# Side-chain changes in a minibinder against an RsbRD N-terminal domain

The surface covered by the binder was a largely nonpolar patch of helices and adjoining loops, bordered by charged side chains, on a bacterial RsbT co-antagonist protein RsbRD N-terminal domain-containing protein. The 89-residue minibinder met it mainly through its second and third helices. All structures and changes in binding reported here were computed, not measured.

Target sequence: MKEIRAFIRDHRETVLFQWKKESMEMFPEQSRNVMQVKTDPFSNPIPHALGKGIEMLVGDLCEDEENNLEKGLANLGRLLGVQDMPPSQSLSFFFKLRPLVCKLASRKRSKSIFPDDELHELQLWVEQKMLRLFDQFMIHREKIYQMKGDEIKQRNYMLLRKSGQ

Starting binder: GEVEVEVEAGGRRIRLRIRAPEPVIERLERLADESAAQKDPDAFIEAAVDLFDELSIRGLIHFPEPYSKFEQFLIFVKAVQEIGRRRAR

The predicted pose of the binder on its target:
């Protein structure tokens, strides 16, 4: 992805801004209203974790040194896993990247698009990172299912003691 | 124990109630102190998610409206921040 990577490096702040902005569209409008007031991570953790995850994803694309992508995806997957949204909706922000990069390139370059093999490599990168985030999302879902199972066992134990009288 | 906190979110005042055993209230208070200290946002987020999930699954947290899980979590975090401000004074 030599040309695509160089382009993203040259336009990094624009790519980050646009990808973060479009990614917020995966949330319902009512939820966005609750989230919109501050960028502080302690008062507004979901936009913070999403933005930081996107920063680390772009850092991976740009081959940044000391980019802790695994931790960024784990934190993001944990927060997305709290939701009652399906994973297809929670992961949908990955589909925003290729169109926004291509649209930005068409405005900045007179006639060229990226080579087809580089666009294919970008799509494979998207698919790989989306699957890694899905793994993190499922770790959290499994914890939730375990807690629900433990709660059911606790209620059943209490009911059995009561009926054994 | 019981904790009742009013927070502002989306231009509305929302009253949140947590009714839980004292060890859970102590976890809530520790989480609130971490929020006020503002030292490690990743550790705070991890602990906040864990406590919210427990409160939600066990039926220990009560909202005045049928909010989505995203909305509930955000309101919870704002409540934790408010508790931390009260305790720091």
């Amino acid at each position: 992805m030599k040309e695509i990577r160089a382009f993203i490096r040259d336009h990094r702040e624009t790519v980050l801004f646009q990808w973060k902005k479009e990614s917020m569209e995966m949330f319902p409008e009512q939820s966005r209203n609750v989230m919109q007031v501050k960028t502080d991570p302690f008062s507004n953790p979901i936009p913070h974790a999403l933005g930081k995850g996107i920063e680390m994803l772009v850092g991976d694309l740009c081959e940044d040194e000391e980019n802790n992508l695994e931790k960024g995806l784990a934190n993001l997957g944990r927060l997305l896993g709290v939701q009652d949204m399906p994973p297809s909706q929670s992961l949908s922000f990955f589909f925003k990247l290729r169109p926004l990069v291509c649209k930005l390139a068409s405005r900045k370059r007179s006639k060229s698009i990226f080579p087809d093999d580089e666009l294919h490599e970008l799509q494979l990168w998207v698919e790989q990172k989306m699957l890694r985030l899905f793994d993190q999302f499922m770790i959290h879902r499994e914890k939730i299912y375990q807690m629900k199972g433990d709660e059911i066992k606790q209620r059943n134990y209490m009911l059995l003691r009561k009926s054994g009288q | 124990g019981e904790v009742e906190v009013e927070v502002e979110a989306g231009g509305r005042r929302i009253r949140l109630r947590i009714r839980a055993p004292e060890p859970v209230i102590e976890r809530l208070e520790r989480l609130a102190d971490e929020s006020a200290a503002q030292k490690d946002p990743d550790a705070f987020i991890e602990a906040a998610v864990d406590l919210f999930d427990e409160l939600s699954i066990r039926g220990l947290i009560h909202f005045p409206e049928p909010y989505s899980k995203f909305e509930q979590f955000l309101i919870f975090v704002k409540a934790v921040q408010e508790i931390g401000r009260r305790r720091a004074r």

Each candidate was made from the best design so far and compared with it. Changes always refer to the binder, and target residues are identified as such.

## 1. D42S and I45M

In helix 2, D42 formed salt bridges with target K52 and K71 and a hydrogen bond to target N75, while I45 packed against target P45 and L79. The D42S/I45M variant was predicted to be a weaker binder than the starting design and was set aside. S42 kept only the hydrogen bond, and M45 traded target L79 for I46. Lost charge pairing or altered packing could have been responsible.

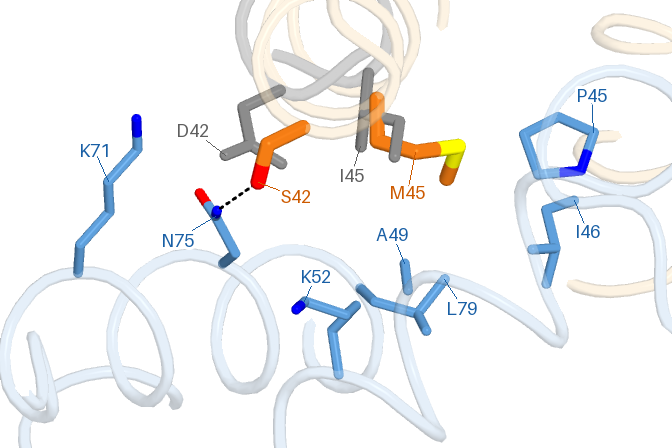
D42S and I45M beside target P45, K52, K71 and L79, with old side chains gray, new ones orange and target residues blue. Each close-up shows one of several predicted models, with close polar atoms joined by dashes; the text counts only contacts that most of the models share.

## 2. D42W and F73Y

The salt-bridging D42 was changed together with F73, a helix 3 residue resting on target P45, I46, L79 and V82. Predicted recognition of the target was poorer, and neither change was kept. W42 lay against target A49, K52 and N75 but could not pair with a charge. Y73 lost target P45 and brought a hydroxyl into nonpolar surroundings. Either effect might explain the result.

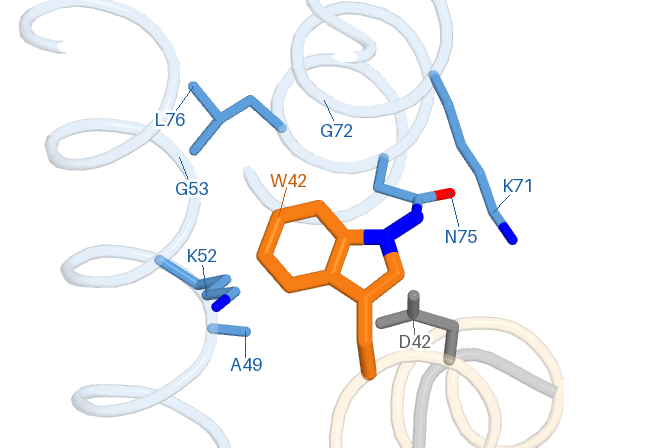
D42W near target A49, K52, K71 and N75.

## 3. V49E and F70A

V49 in helix 2 contacted target R78 and V82, and F70 in helix 3 contacted target F27, I46, Q83 and M85. Against the starting design, the candidate was computed to be about equivalent and was not adopted. E49 retained both neighbors and formed a salt bridge with target R78. A70 touched target F27 and made a backbone hydrogen bond to target Q83. The new charge pair may have offset the lost ring, or both changes may have mattered little.

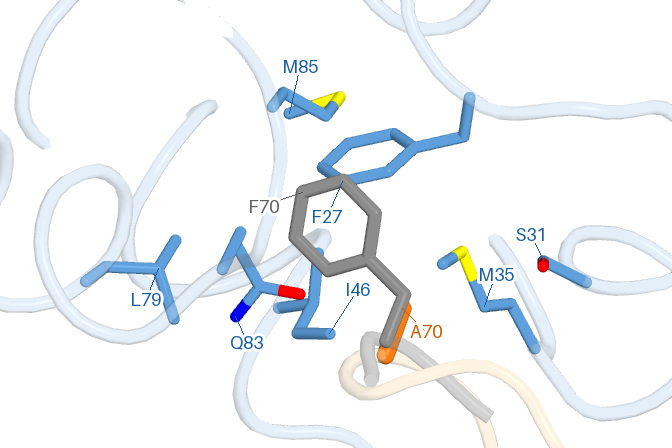
F70A near target F27, I46, Q83 and M85.

## 4. D40L and F44H

The loop residue D40 only grazed target F42, whereas F44 in helix 2 packed against it. With D40L and F44H introduced, predicted affinity fell, so both were dropped. L40 remained peripheral, and H44 had no stable target contact. Loss of aromatic packing was a plausible cause, although D40L could also have contributed.

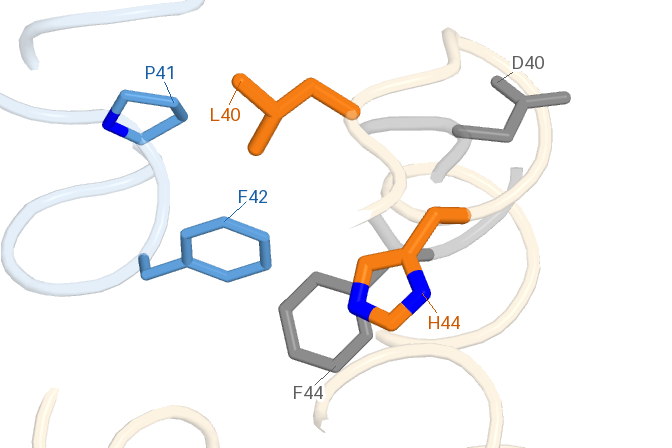
D40L and F44H beside target P41 and F42.

## 5. E34D and F52M

E34 in helix 1 lay at the fringe of target F42, and F52 in helix 2 rested on target V82. The pair amounted to a predicted setback and was discarded. D34 stayed marginal, while M52 made no lasting contact with the target. The flexible methionine may have been a poor substitute for the ring, but its effect was not isolated.

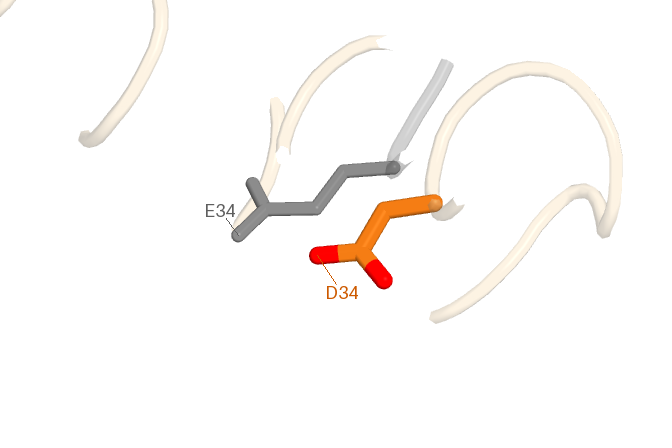
E34D, with no target residue close enough to be drawn.

## 6. Q81K

Q81 in helix 3 packed against target S43. On replacement with lysine, affinity was expected to increase, and this candidate became the best design so far. K81 formed a hydrogen bond to target S43, and binder F70 gained contact with target S31. The new bond may have helped, as may a positive charge near target D40, although no salt bridge was seen.

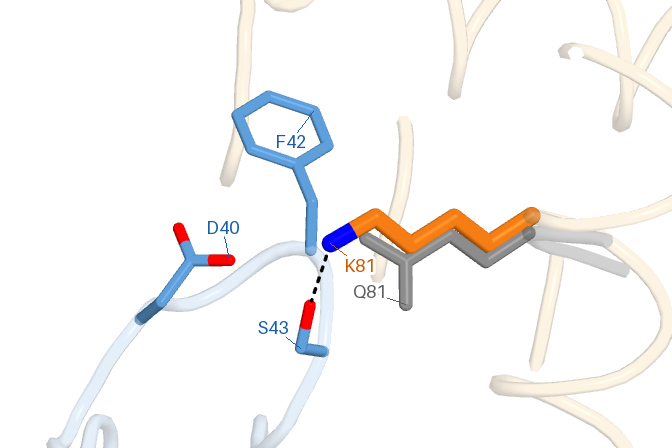
Q81K near target D40, F42 and S43.

## 7. V77T

V77 in helix 3 contacted target S43 and P45. The V77T variant was predicted to bind about as well as the best design so far and was not retained. T77 kept target P45, while at target S43 binder K78 gained contact and binder K81 lost its hydrogen bond. Threonine's branched, valine-like shape probably explained the tolerance.

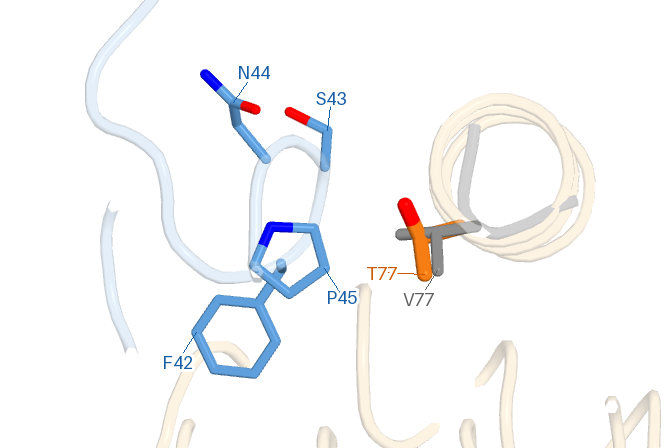
V77T beside target S43, N44 and P45.

## 8. E54I

E54 in helix 2 made only glancing contact with target M147. In the E54I variant, predicted recognition was intact, and the best design so far stood. I54 was equally distant, suggesting that a nonpolar side chain had little to bury here.

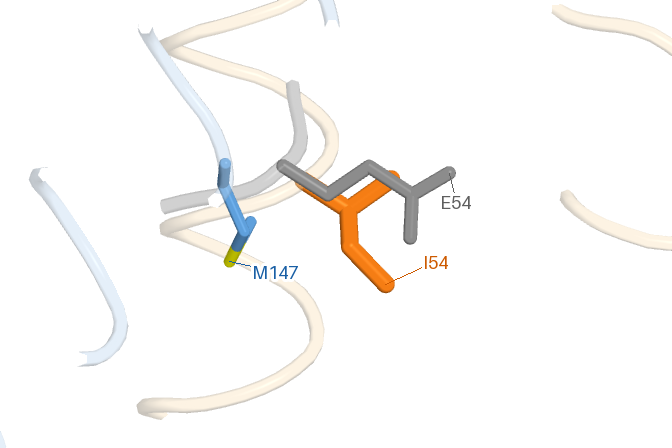
E54I near target M147.

## 9. S68K

S68, in the loop before helix 3, lay at the edge of target S31 and D84. Relative to the best design so far, S68K was computed to be equivalent and was left out. K68 reached target P28 but formed no salt bridge with target D84. The added contact was perhaps too peripheral to matter.

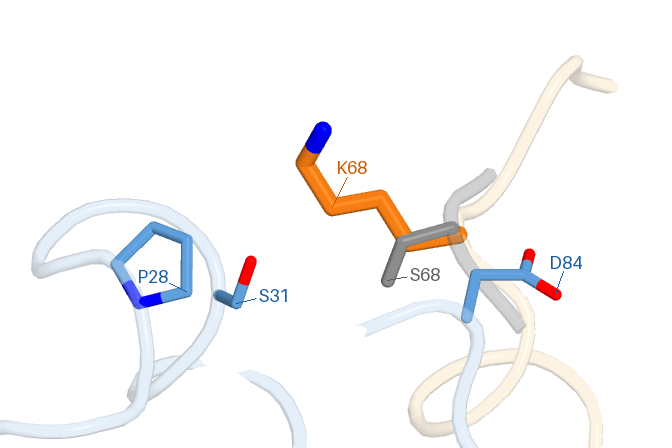
S68K near target P28, S31 and D84.

## 10. L74N and V77T

In helix 3, L74 packed against target V34, M35, P45 and I46, and V77 against target S43 and P45. With both changes in place, predicted affinity rose, and they were carried forward alongside Q81K. N74 touched only target V34, and T77 kept target P45. Binder K78 gained a hydrogen bond to the backbone of target S43, while binder K81 lost its bond to that residue.

Because V77T alone had been neutral, the gain pointed to L74N, by itself or in combination. The reduced packing did not explain it, though the more polar helix face may have suited the nearby target loop.

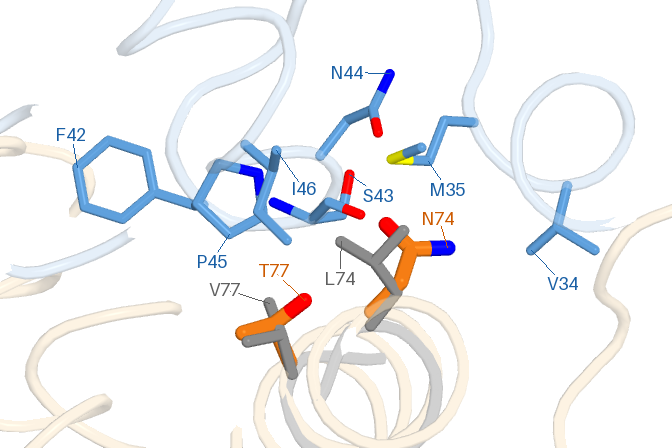
L74N and V77T near target V34, M35, S43, P45 and I46.

## 11. G10L

The loop residue G10 skimmed target N33 and V34. G10L was a neutral change in the prediction and was not kept. L10 still only brushed target V34, so this loop probably lay too far out for a larger side chain to help.

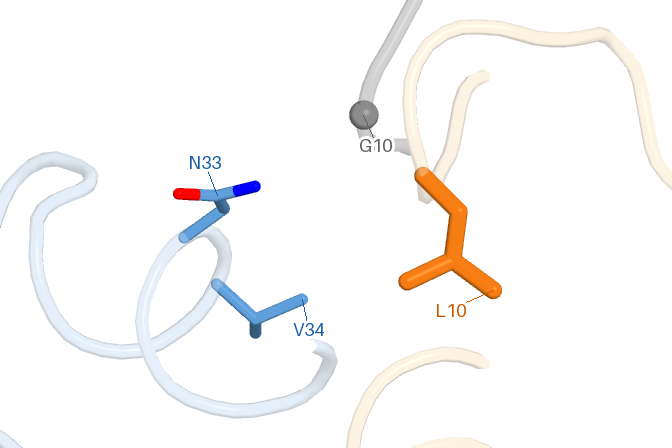
G10L near target N33 and V34.

## 12. I45E and F70E

I45 packed against target P45 and L79. F70 contacted target F27, I46 and Q83, with a backbone hydrogen bond to the last. With glutamate at both positions, affinity was expected to decrease, and the candidate was set aside. E45 kept only target P45. E70 touched target S31 and Q83 and approached the like charge of target D84. Both repulsion and a carboxylate on nonpolar surface were plausible penalties.

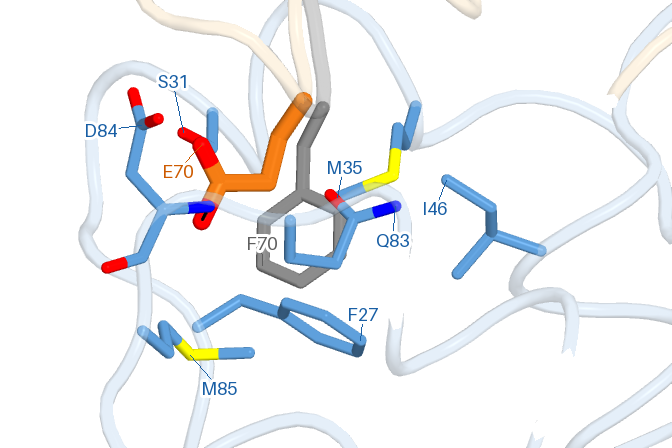
F70E near target F27, S31, Q83 and D84.

## 13. F70D

F70, with its ring against target F27, I46 and Q83, was next changed alone. The F70D variant was predicted to bind comparably to the best design so far and was not adopted. D70 kept the backbone bond to target Q83, hydrogen-bonded to target S31 and touched target M35. The ring thus seemed dispensable in this pose. The preceding loss may have reflected I45E, or glutamate's longer reach toward target D84.

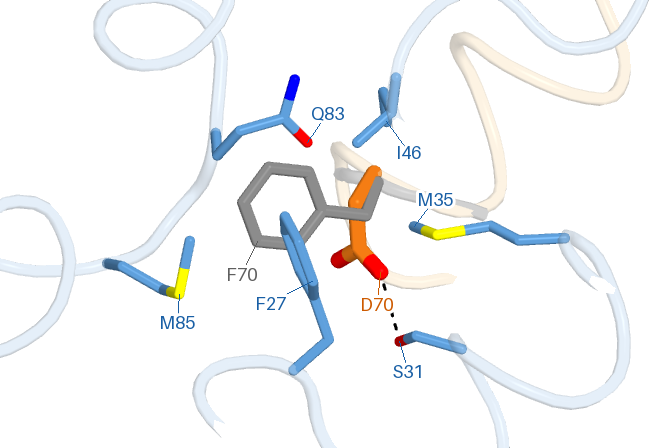
F70D near target S31, M35 and Q83.

## 14. D53A

D53 in helix 2 hydrogen-bonded to target H140 and packed against target I144 and M147. In the D53A variant, computed recognition was preserved, and the best design so far remained in place. A53 only grazed target V82, I144 and M147. The aspartate's contacts may have done little more than repay the cost of shielding its charge from water.

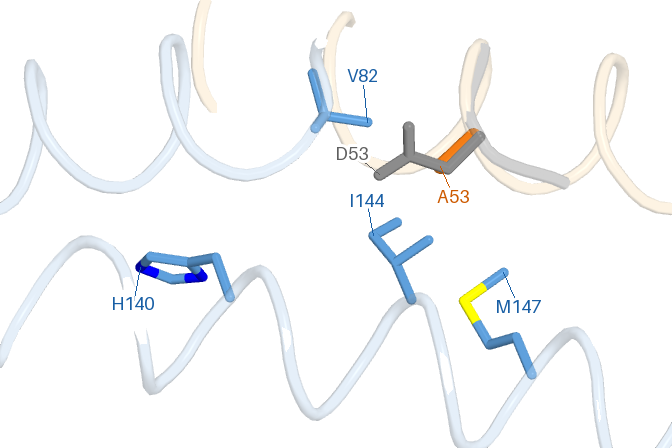
D53A near target V82, H140, I144 and M147.

## 15. I57N and E71L

I57 in helix 2 lay against target I144, M147, K148 and E151, and E71 in helix 3 touched target S31. Compared with the best design so far, the candidate was predicted to be worse and was dropped. N57 barely reached the target helix, while L71 contacted target V34 instead of S31. Loss of the isoleucine's nonpolar packing was a likely cause, though E71L was not tested separately.

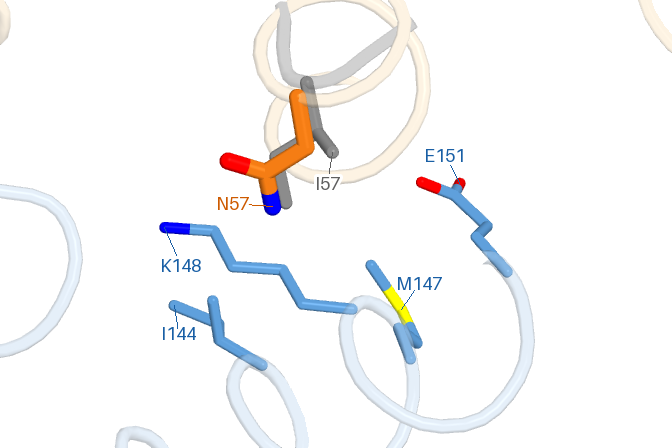
I57N near target I144, M147, K148 and E151.

## 16. D53A and F73L

D53 contacted target H140, I144 and M147, and F73 packed against target P45, I46 and L79. When both changes were introduced, predicted affinity rose, and the candidate became the best design so far. A53 made only marginal contact, L73 rested on target I46, and the binder shifted its pose. Binder F70 gained target M24 and P47, and binder D42 gained a salt bridge with target K52. Binder Q38 and P41 lost their contacts with target F42.

Since D53A alone had been neutral, F73L was implicated, possibly in concert with it. The smaller side chains may have let the helices settle into a better fit.

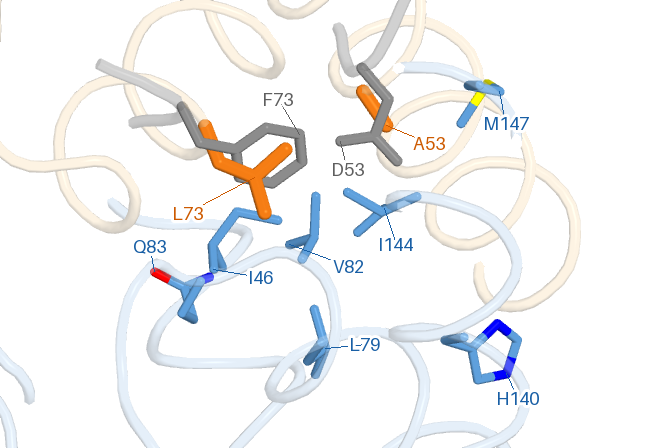
F73L and D53A near target I46, L79, V82, H140 and I144.

## 17. E54A and R58E

In helix 2, E54 grazed target M147 and R58 packed against target E151. The pair was a predicted setback and was not kept. A54 remained marginal, and E58 barely reached target E151. Given the earlier tolerance at position 54, placing a negative charge near the target glutamate was the likelier cause, although it was not isolated.

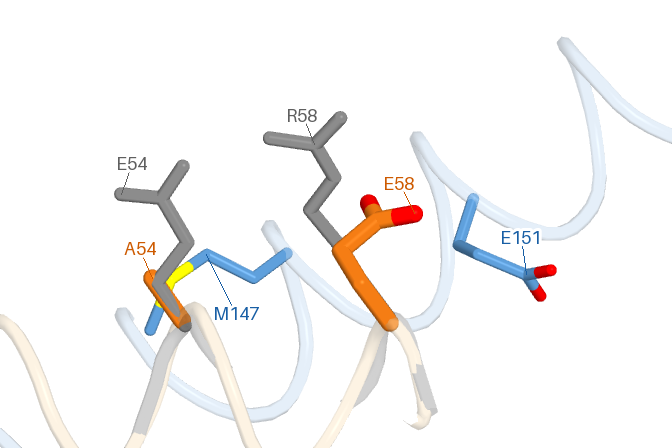
R58E and E54A near target M147 and E151.

## Final design and the target's preferences

The best design overall was candidate 16, carrying D53A, F73L, N74 from L74N, V77T and Q81K. It was predicted to bind far better than the starting design, with a confidently modelled interface.

Final binder: GEVEVEVEAGGRRIRLRIRAPEPVIERLERLADESAAQKDPDAFIEAAVDLFAELSIRGLIHFPEPYSKFEQLNIFTKAVKEIGRRRAR

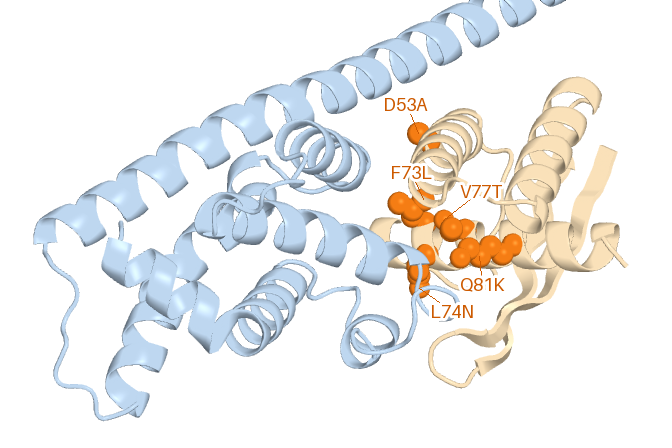
The final complex, with the target pale blue, the binder pale orange and side chains that differ from the start as orange spheres.

In helix 3, the predictions favored compact side chains against target P45 and I46, with leucine at binder position 73 and threonine or valine at 77. Polar groups suited the adjoining target loop: in the final model, binder N74 hydrogen-bonded to target N44 and the backbone of target I46, and binder K78 to the backbone of target S43. Lysine was favored at 81, although it retained no steady contact. Binder F70 lay among target M24, F27, I46, P47 and L50, but had been replaceable before the pose shifted.

In helix 2, the favored design paired acidic binder residues D42, E46 and D50 with target K52, K71 and R78, respectively. Nonpolar binder V49 and F52 covered target V82, binder I57 lay against target I144 and M147, and binder R58 met target E151. Alanine sufficed at position 53.

The predictions argued against removing the charge at binder position 42, replacing the nonpolar residues at 44, 45, 52 or 57, and placing glutamate near target D84 or E151. All of these cautions came from paired changes and so remained inferences. Larger or more nonpolar side chains at the peripheral binder positions 10, 54 and 68 brought no predicted benefit.